Scientist: The target is UPF0250 protein H7Y16_07000 from Betaproteobacteria, and the binder is an antibody Fv.

The target sequence is: MRCIRNSSKRSCVQERNGKPPEKEEPLATASLIDFPTAFPIKVMGRREGGFTKAVIEIVLRHAPDFAPGTIETRPSREGKYISLTATVNATSREQLDALYQELCDHPTVVMVL

The starting design is: VH: EVQLVESGGGLVQPGGSLRLSCAASGFTLSSYLMHWVRQAPGKGLEWVASIITRLDYISYADSVKGRFTISADTSKNTAYLQMNSLRAEDTAVYYCARSLKRYFDYWGQGTLVTVSS VL: DIQMTQSPSSLSASVGDRVTITCRASQSISSYLAWYQQKPGKAPKLLIYSTSTLQSGVPSRFSGSRSGTDFTLTISSLQPEDFATYYCQQYDGTLLTFGQGTKVEIK

Folding the sequences together gives this model.
Amino acid sequence: MRCIRNSSKRSCVQERNGKPPEKEEPLATASLIDFPTAFPIKVMGRREGGFTKAVIEIVLRHAPDFAPGTIETRPSREGKYISLTATVNATSREQLDALYQELCDHPTVVMVL
Amino acid sequence: EVQLVESGGGLVQPGGSLRLSCAASGFTLSSYLMHWVRQAPGKGLEWVASIITRLDYISYADSVKGRFTISADTSKNTAYLQMNSLRAEDTAVYYCARSLKRYFDYWGQGTLVTVSS
Amino acid sequence: DIQMTQSPSSLSASVGDRVTITCRASQSISSYLAWYQQKPGKAPKLLIYSTSTLQSGVPSRFSGSRSGTDFTLTISSLQPEDFATYYCQQYDGTLLTFGQGTKVEIK
């Protein structure tokens, strides 16, 4: 599942054949997963503006057993953006969907993979 | 062996400033949350502030926002608490603590801060 | 804010007694609760995390359990070295909060 923010619009869809899929594509993908499981979530946003703090707080709201010190970070080639990988103990599809939705909804988040 | 050693406590007048240090050994400070937790004489524990330097993550309790600043120097493996505009109610033993998750697995022995006329 | 209410505020018990300390959360915190022991003049020591998981090196006479929003620390057979104040701490919310403490006196 992937969320894309363009200008003032927010799009949280999996891109296929140039057509946006239904909102339920992440749910269908997640249904193949045996829970609980370690689940890596990659989140991209601009380096400034409270992005990292927001991601940490959002992940902790949905996965309070998450260890924030384990976040992996990678700057973009130009340094404008940063990619965070948070590996959570995912316990249900509902948890993952709620987590992805809140991440996608946050104004500092550009993309969720 | 994991160790945390606080220093910099002392007597200070209201409105004054003080800087606490927490020297860490046995682990890389930047990979953990570092915390300050305080305990007023005869009272319970109160979380004050947290930092993860690698992620530029900082959080404060409402009671200290705008007056206290948590920071760290990764080259010295040391966390700091700059306390400004001190008040009598800030009088406490200040503990440095570590966590990977949000419970505190290692604590220092504390340093006493007394704010008194 | 999630408030943690400990009871009792103090208790006295004899060596060998079963001791129970309760901590109630003002809202659901799932299993995200830790217990600490603090002896006079010393820093707190982590005993239990995730409601019931013993920290390494903690004697097996300590145990934790949950019923809804009520959390219990149990010492199955009190020892003289268990004289201390005990604190619960929740880590479900964005702020971290402690209970007010329970002082255990051995008599």

Where is the site?

Colleague: It covers a target helix from Thr52 to Arg61, a loop from Pro64 to Ala67, and the stretch from Pro68 to Thr73. Numbering is sequential along each chain, including VH and VL. All the structures and binding outcomes here come from computation, not measurement.

Scientist: With the starting design as the incumbent, is VH Lys101→Leu + VH Arg102→Pro bad news for binding?

Colleague: Neither good nor bad, by prediction, so the incumbent stays. In CDR-H3, Leu101 loses lysine's hydrogen bond to the target's Asp65 backbone but lies against Asp65, Phe66 and Ala67. VH Pro102 only grazes target Leu60, where arginine rested. New contacts, VH Ile52 with target Gly69 and VL Thr94 with target Leu60, may compensate.

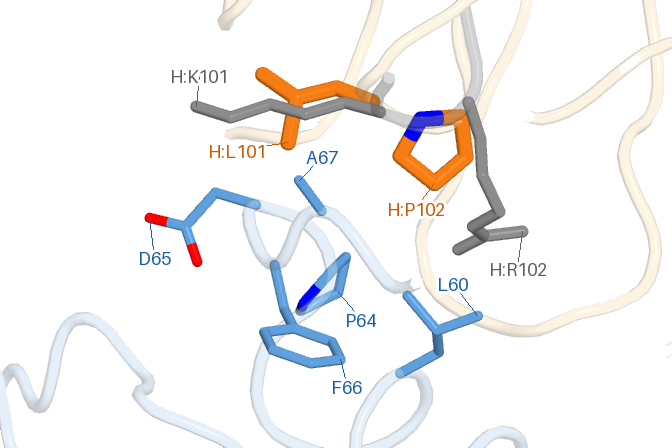
VH Lys101→Leu + VH Arg102→Pro near target Leu60 and Pro64 to Ala67, with old side chains gray, new ones orange and target residues blue. Dashes in these pictures mark polar contacts in a single prediction; the text goes by what most predictions agree on, which may be fewer bonds.

Scientist: Would one expect VH Ile52→Leu + VH Tyr57→Ser to bind less well?

Colleague: Yes, much weaker binding is predicted. In the incumbent's CDR-H2, Ile52 meets target Pro68, and Tyr57 covers target Lys53, Ile56 and Glu57. Serine is probably too small to cover that helix face, though the candidate has no reliable pose to check.

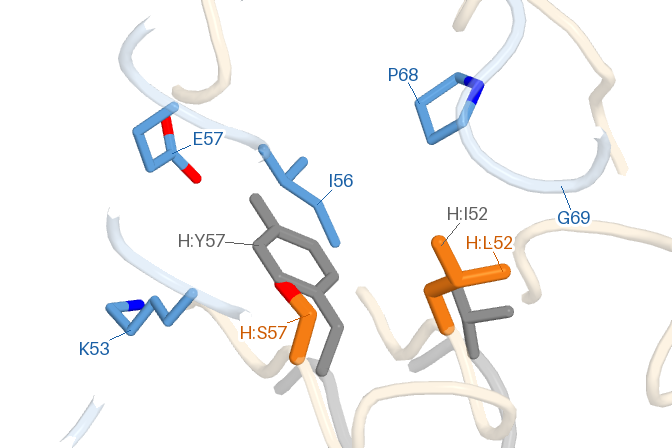
VH Ile52→Leu + VH Tyr57→Ser overlaid on the incumbent's pose, near target Lys53, Ile56, Glu57 and Pro68.

Scientist: Would VH Leu33→Ser + VL Tyr32→Trp be a gain or a loss?

Colleague: A large predicted loss, with the binder's placement left uncertain. VH Leu33, in CDR-H1, normally sits against target Pro68, and VL Tyr32, in CDR-L1, against target Pro64 and Asp65. Serine gives up nonpolar surface, while tryptophan may crowd the target loop.

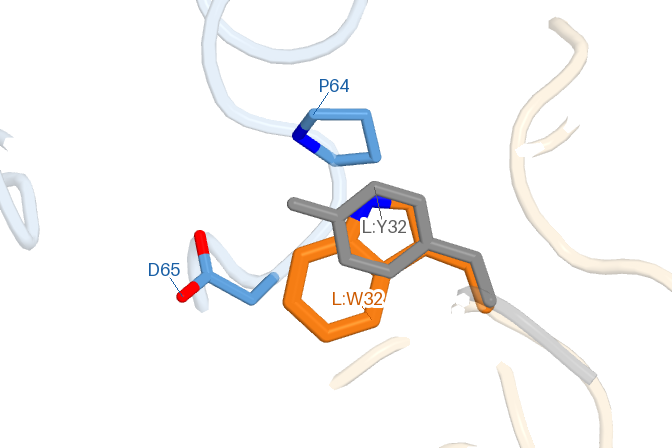
VL Tyr32→Trp overlaid on the incumbent's pose, beside target Pro64 and Asp65.

Scientist: Is VH Tyr57→Arg + VH Arg102→Ile predicted to be affinity-enhancing, affinity-reducing or neutral?

Colleague: Strongly affinity-reducing, as modelled, and no dependable complex emerges. Arginine would replace the ring beside target Lys53 with a like charge, and the shorter isoleucine might miss target Leu60. Either could contribute.

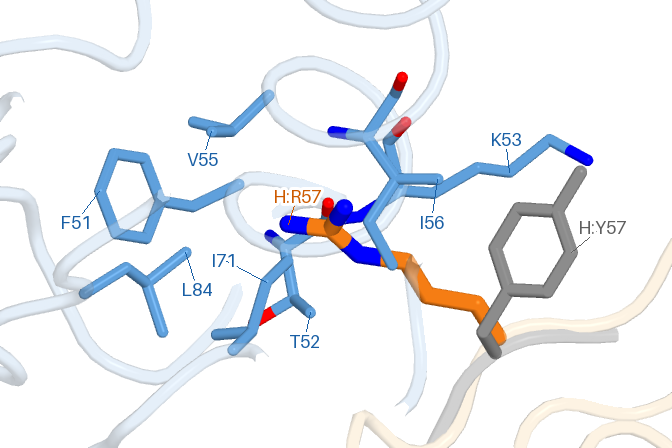
VH Tyr57→Arg overlaid on the incumbent's pose, near target Thr52, Lys53, Ile56 and Ile71.

Scientist: How would binding shift with VH Lys101→Met + VH Arg102→Trp?

Colleague: It is predicted to weaken sharply, with the pose unresolved. Methionine cannot donate lysine's hydrogen bond to target Asp65, but neither can the leucine tolerated earlier. That casts some suspicion on tryptophan's bulk near target Leu60.

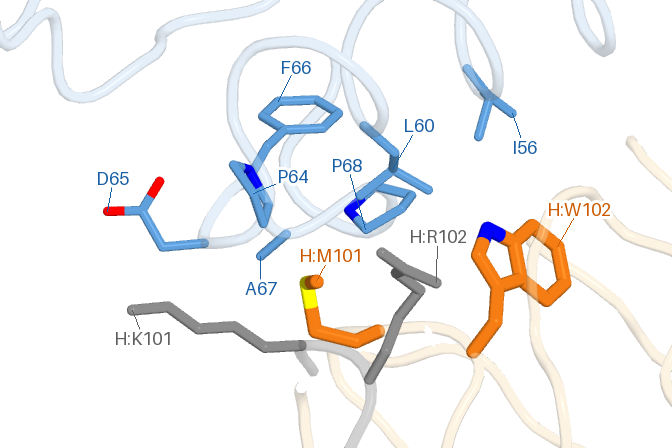
VH Lys101→Met + VH Arg102→Trp near target Ile56, Leu60 and Pro64 to Pro68.

Scientist: Is VH Tyr57→His + VH Lys101→Asp bad news?

Colleague: Yes, very bad news in the prediction, which finds no convincing pose. Histidine offers the target helix a smaller, more polar ring, and aspartate would put a negative charge beside target Asp65, plausibly repelling it.

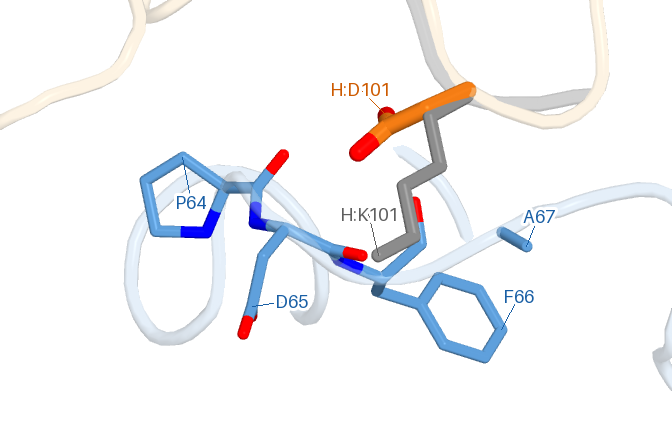
VH Lys101→Asp overlaid on the incumbent's pose, beside target Pro64 to Ala67.

Scientist: Would one expect VH Tyr57→Leu + VL Tyr32→Phe to bind less well than the incumbent?

Colleague: Yes, far weaker binding is expected. Leucine removes the aromatic face from target Lys53, Ile56 and Glu57, and phenylalanine removes a hydroxyl near the target's Pro64 and Asp65. Hydrophobicity alone seems insufficient at one or both positions, but the new contacts are uncertain.

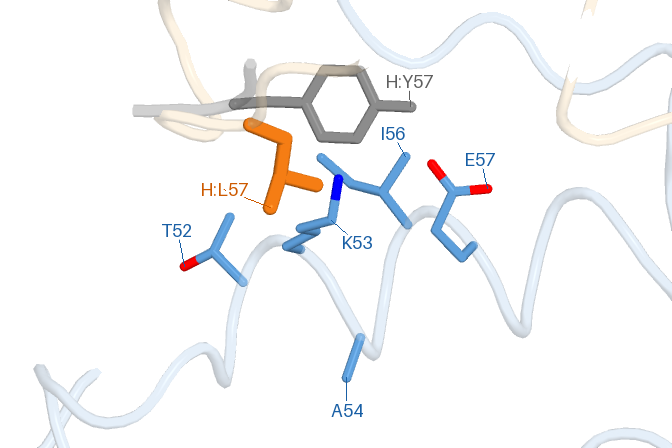
VH Tyr57→Leu overlaid on the incumbent's pose, near target Lys53, Ile56 and Glu57.

Scientist: Is VH Arg54→Tyr + VH Tyr57→Asp a gain or a loss?

Colleague: A heavy computed loss, without a trustworthy pose. VH Arg54, in CDR-H2, hydrogen-bonds to the backbone of target Gly69 and Ile71, a bridge tyrosine would struggle to reproduce. Aspartate would also bring a short, charged side chain near the target's nonpolar Ile56 and acidic Glu57.

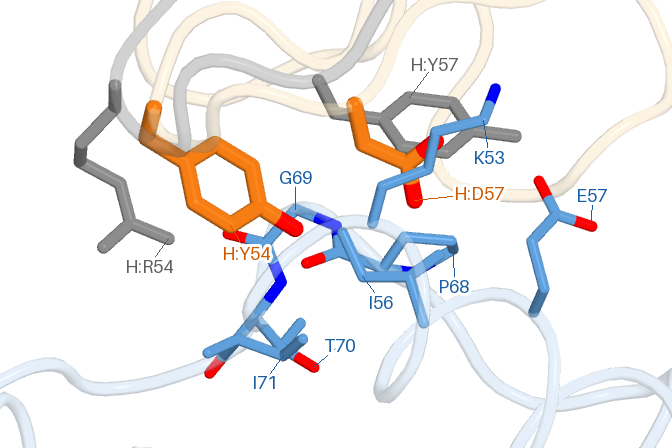
VH Arg54→Tyr + VH Tyr57→Asp overlaid on the incumbent's pose, near target Ile56, Glu57, Gly69 and Ile71.

Scientist: How would you classify VH Ile52→Tyr + VH Lys101→Arg?

Colleague: As strongly affinity-reducing in the model, which cannot place it securely. Arginine keeps the positive charge beside target Asp65, so the likelier problem is a large ring where isoleucine fits against target Pro68. The pairing leaves that unproven.

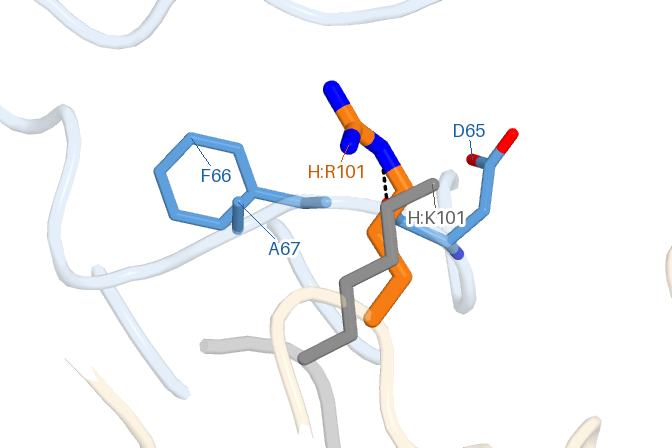
VH Lys101→Arg beside target Asp65, Phe66 and Ala67.

Scientist: How would binding respond to VH Ser31→Met + VL Tyr32→Arg?

Colleague: It is predicted to weaken, and the pose becomes doubtful. VH Ser31, in CDR-H1, only brushes target Gly69, whereas VL Tyr32 lies against target Pro64 and Asp65. Arginine's charge might suit the aspartate, yet it may poorly replace a ring against proline.

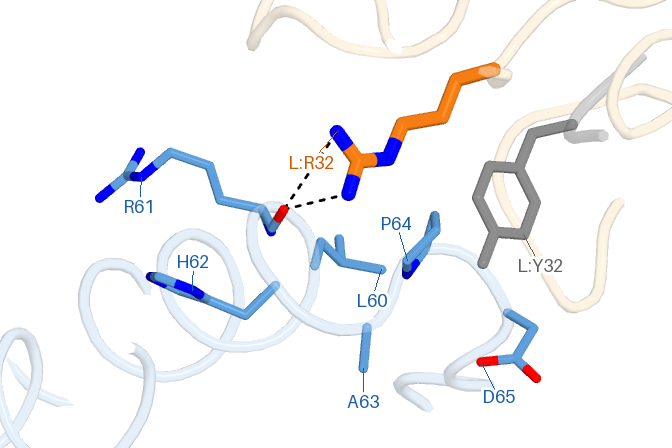
VL Tyr32→Arg near target Leu60 to Asp65.

Scientist: Is VH Ser31→Asn + VH Ile58→Thr bad news for binding?

Colleague: No, the prediction is good news, and this candidate becomes the incumbent. VH Asn31 still just brushes target Gly69. VH Thr58, in CDR-H2, hydrogen-bonds through its own backbone to target Lys53, as isoleucine did. These unchanged contacts do not explain the gain.

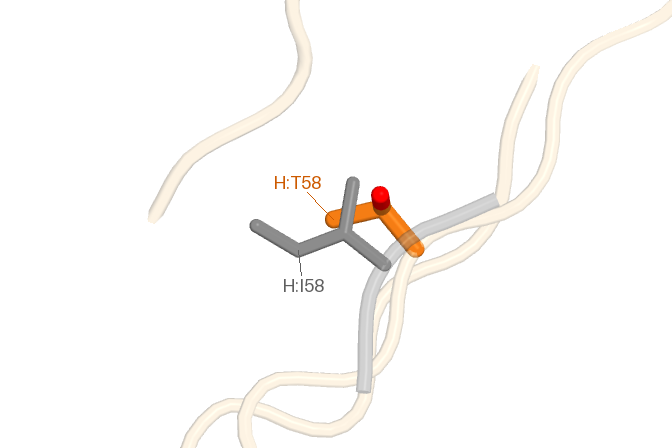
VH Ile58→Thr, with no target residue close enough to be drawn.

Scientist: Is VH Asn31→Ser + VL Tyr32→Arg expected to bind less well than the new incumbent?

Colleague: Yes, far weaker binding is predicted, with no settled pose. Serine returns near target Gly69, and the ring against target Pro64 and Asp65 goes again. Since the starting design holds its pose with that serine, VL Arg32 is the stronger suspect.

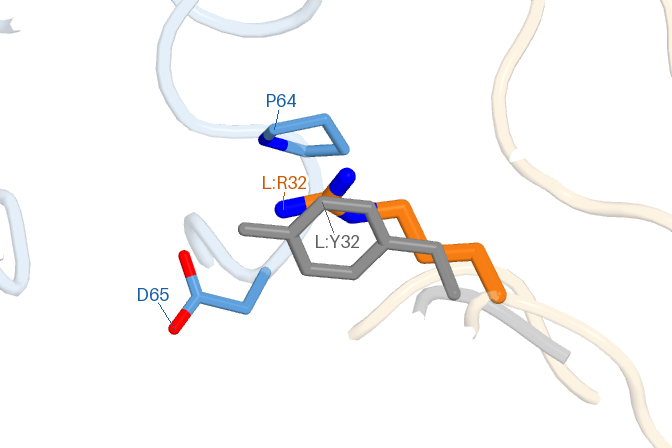
VL Tyr32→Arg beside target Pro64 and Asp65.

Scientist: Would VH Lys101→Arg + VL Asp92→Lys be a gain or a loss?

Colleague: A predicted gain, and both substitutions are carried forward. VH Lys101 in the outgoing incumbent merely rests on target Asp65 and Ala67; arginine keeps those contacts and restores the bond to the Asp65 backbone. In CDR-L3, Asp92 only skimmed target Leu60 and Pro64, while lysine settles against Pro64. More positive charge may suit this aspartate-bearing loop, but neither substitution can take sole credit.

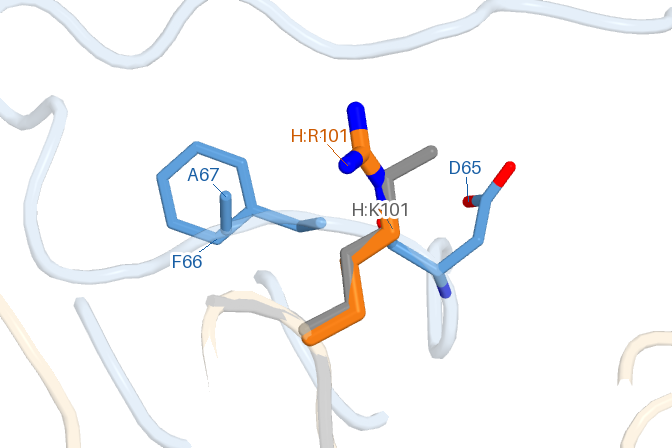
VH Lys101→Arg with target Asp65, Phe66 and Ala67.

Scientist: Is VH Leu33→Tyr + VH Asp56→Glu predicted to be affinity-enhancing, affinity-reducing or neutral?

Colleague: Affinity-enhancing, as computed, making it the new incumbent. VH Tyr33 takes over leucine's contact with target Pro68, and aromatic rings often pair well with proline. VH Leu55 also gains contact with that proline, while VH Leu100 leaves target Ala67. Neither acid at VH position 56 touches the target consistently, though an indirect contribution is possible.

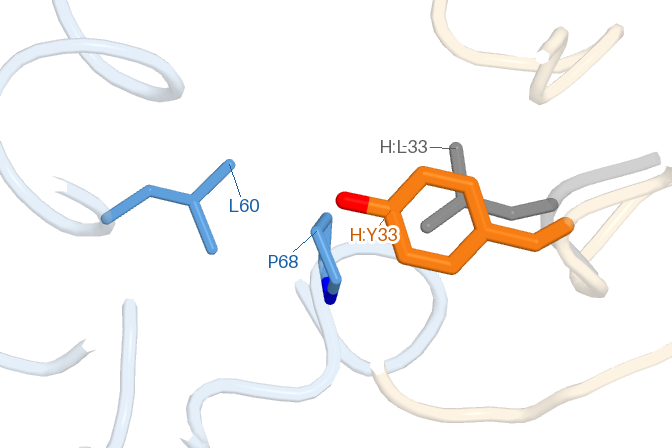
VH Leu33→Tyr near target Leu60 and Pro68.

Scientist: How would binding shift with VH Arg54→Tyr + VH Arg102→Asn?

Colleague: It is expected to weaken. VH Tyr54 touches and hydrogen-bonds to target Thr73, giving up arginine's bonds to the Gly69 and Ile71 backbone, and VH Asn102 scarcely reaches target Leu60. Elsewhere, VH Asn31 and VL Lys92 bond to the target backbone at Gly69 and Arg61 respectively, and VL Thr94 meets target Leu60, apparently without making up the difference.

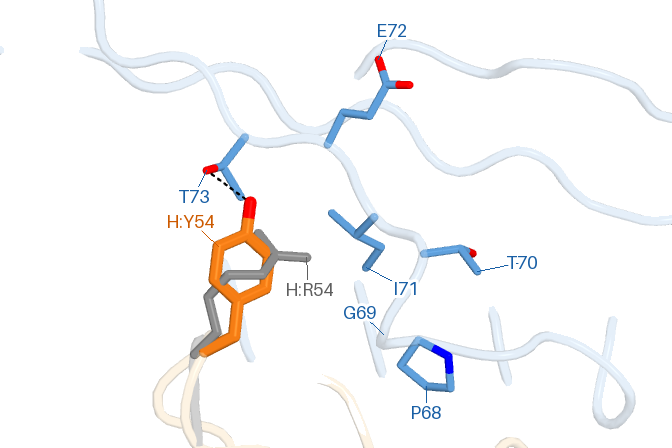
VH Arg54→Tyr beside target Pro68 to Thr73.

Scientist: Is VH Tyr57→Gly + VL Tyr91→Arg bad news?

Colleague: Yes, predicted binding falls steeply, and no pose is credible. Glycine leaves no side chain to cover the target helix. VL Tyr91, in CDR-L3, has only a glancing contact with target Pro64, although arginine there could disturb the neighbouring binder loops.

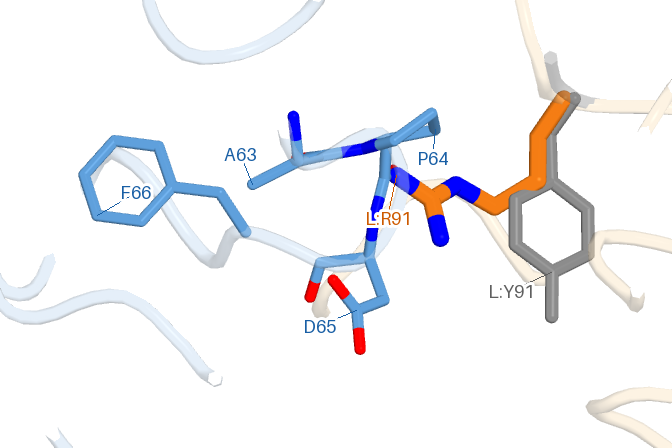
VL Tyr91→Arg overlaid on the incumbent's pose, near target Ala63 to Phe66.

Scientist: Would one expect VH Tyr33→Phe + VH Arg101→Lys to bind less well?

Colleague: No, comparable binding is expected, and the incumbent stays. Phenylalanine still meets target Pro68, suggesting the hydroxyl is dispensable. Lysine keeps contact with target Asp65 and Ala67 but loses the backbone hydrogen bond, so that bond alone probably does not explain the earlier gain.

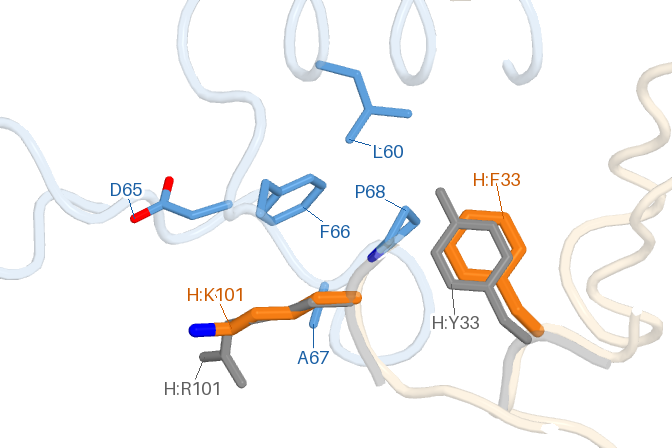
VH Tyr33→Phe + VH Arg101→Lys near target Leu60 and Asp65 to Pro68.

Scientist: Would VH Leu55→His + VH Thr58→Leu be a gain or a loss?

Colleague: A large predicted loss. VH Leu55 nestles among target Thr52, Ile56, Pro68 and Ile71. Histidine keeps the Thr52 and Ile56 contacts and bonds to the Pro68 backbone, but leaves Ile71 and may be too polar for this patch. VH Leu58 loses the backbone bond to target Lys53. Meanwhile, VH Tyr57 replaces VH Arg102 against target Leu60, and VH Leu100 regains target Ala67.

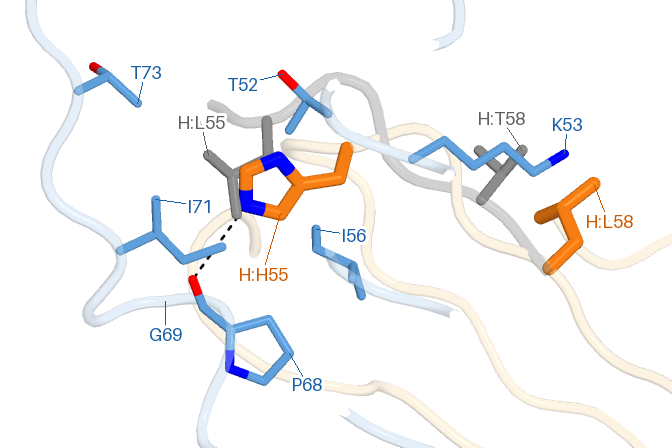
VH Leu55→His + VH Thr58→Leu near target Thr52, Lys53, Ile56, Pro68 and Ile71.

Scientist: Which design is best overall?

Colleague: The one carrying VH Ser31→Asn + VH Leu33→Tyr + VH Asp56→Glu + VH Ile58→Thr + VH Lys101→Arg + VL Asp92→Lys. Its predicted binding is far better than the starting design's, and its interface is modelled with confidence.

Its sequence is: VH: EVQLVESGGGLVQPGGSLRLSCAASGFTLSNYYMHWVRQAPGKGLEWVASIITRLEYTSYADSVKGRFTISADTSKNTAYLQMNSLRAEDTAVYYCARSLRRYFDYWGQGTLVTVSS VL: DIQMTQSPSSLSASVGDRVTITCRASQSISSYLAWYQQKPGKAPKLLIYSTSTLQSGVPSRFSGSRSGTDFTLTISSLQPEDFATYYCQQYKGTLLTFGQGTKVEIK

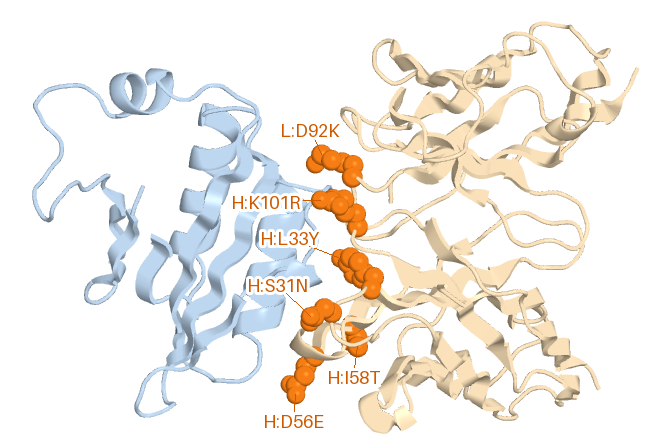
The whole final complex, with the target pale blue, the binder pale orange and side chains that differ from the start as orange spheres.

Scientist: What does this target want from a binder?

Colleague: The predictions favor a CDR-H2 with Tyr57 across the target helix, nonpolar Leu55 between target Ile56 and Ile71, Arg54 bonding to the target's Gly69 and Ile71 backbone, and the backbone of position 58 reaching target Lys53. Around target Pro68, they favor VH Ile52 and an aromatic ring at VH position 33. Along the target's Pro64 to Ala67 loop, they favor VL Tyr32 and long, positive side chains at VH position 101 and VL position 92, although leucine at VH position 101 is tolerated in one pairing.

They argue against replacing VH Tyr57, VH Ile52 or VL Tyr32, since every candidate that does so fares worse. They also caution against histidine at VH position 55, an acid at VH position 101 and tryptophan at VH position 102. Because the substitutions come in pairs, each preference at a single position remains an inference.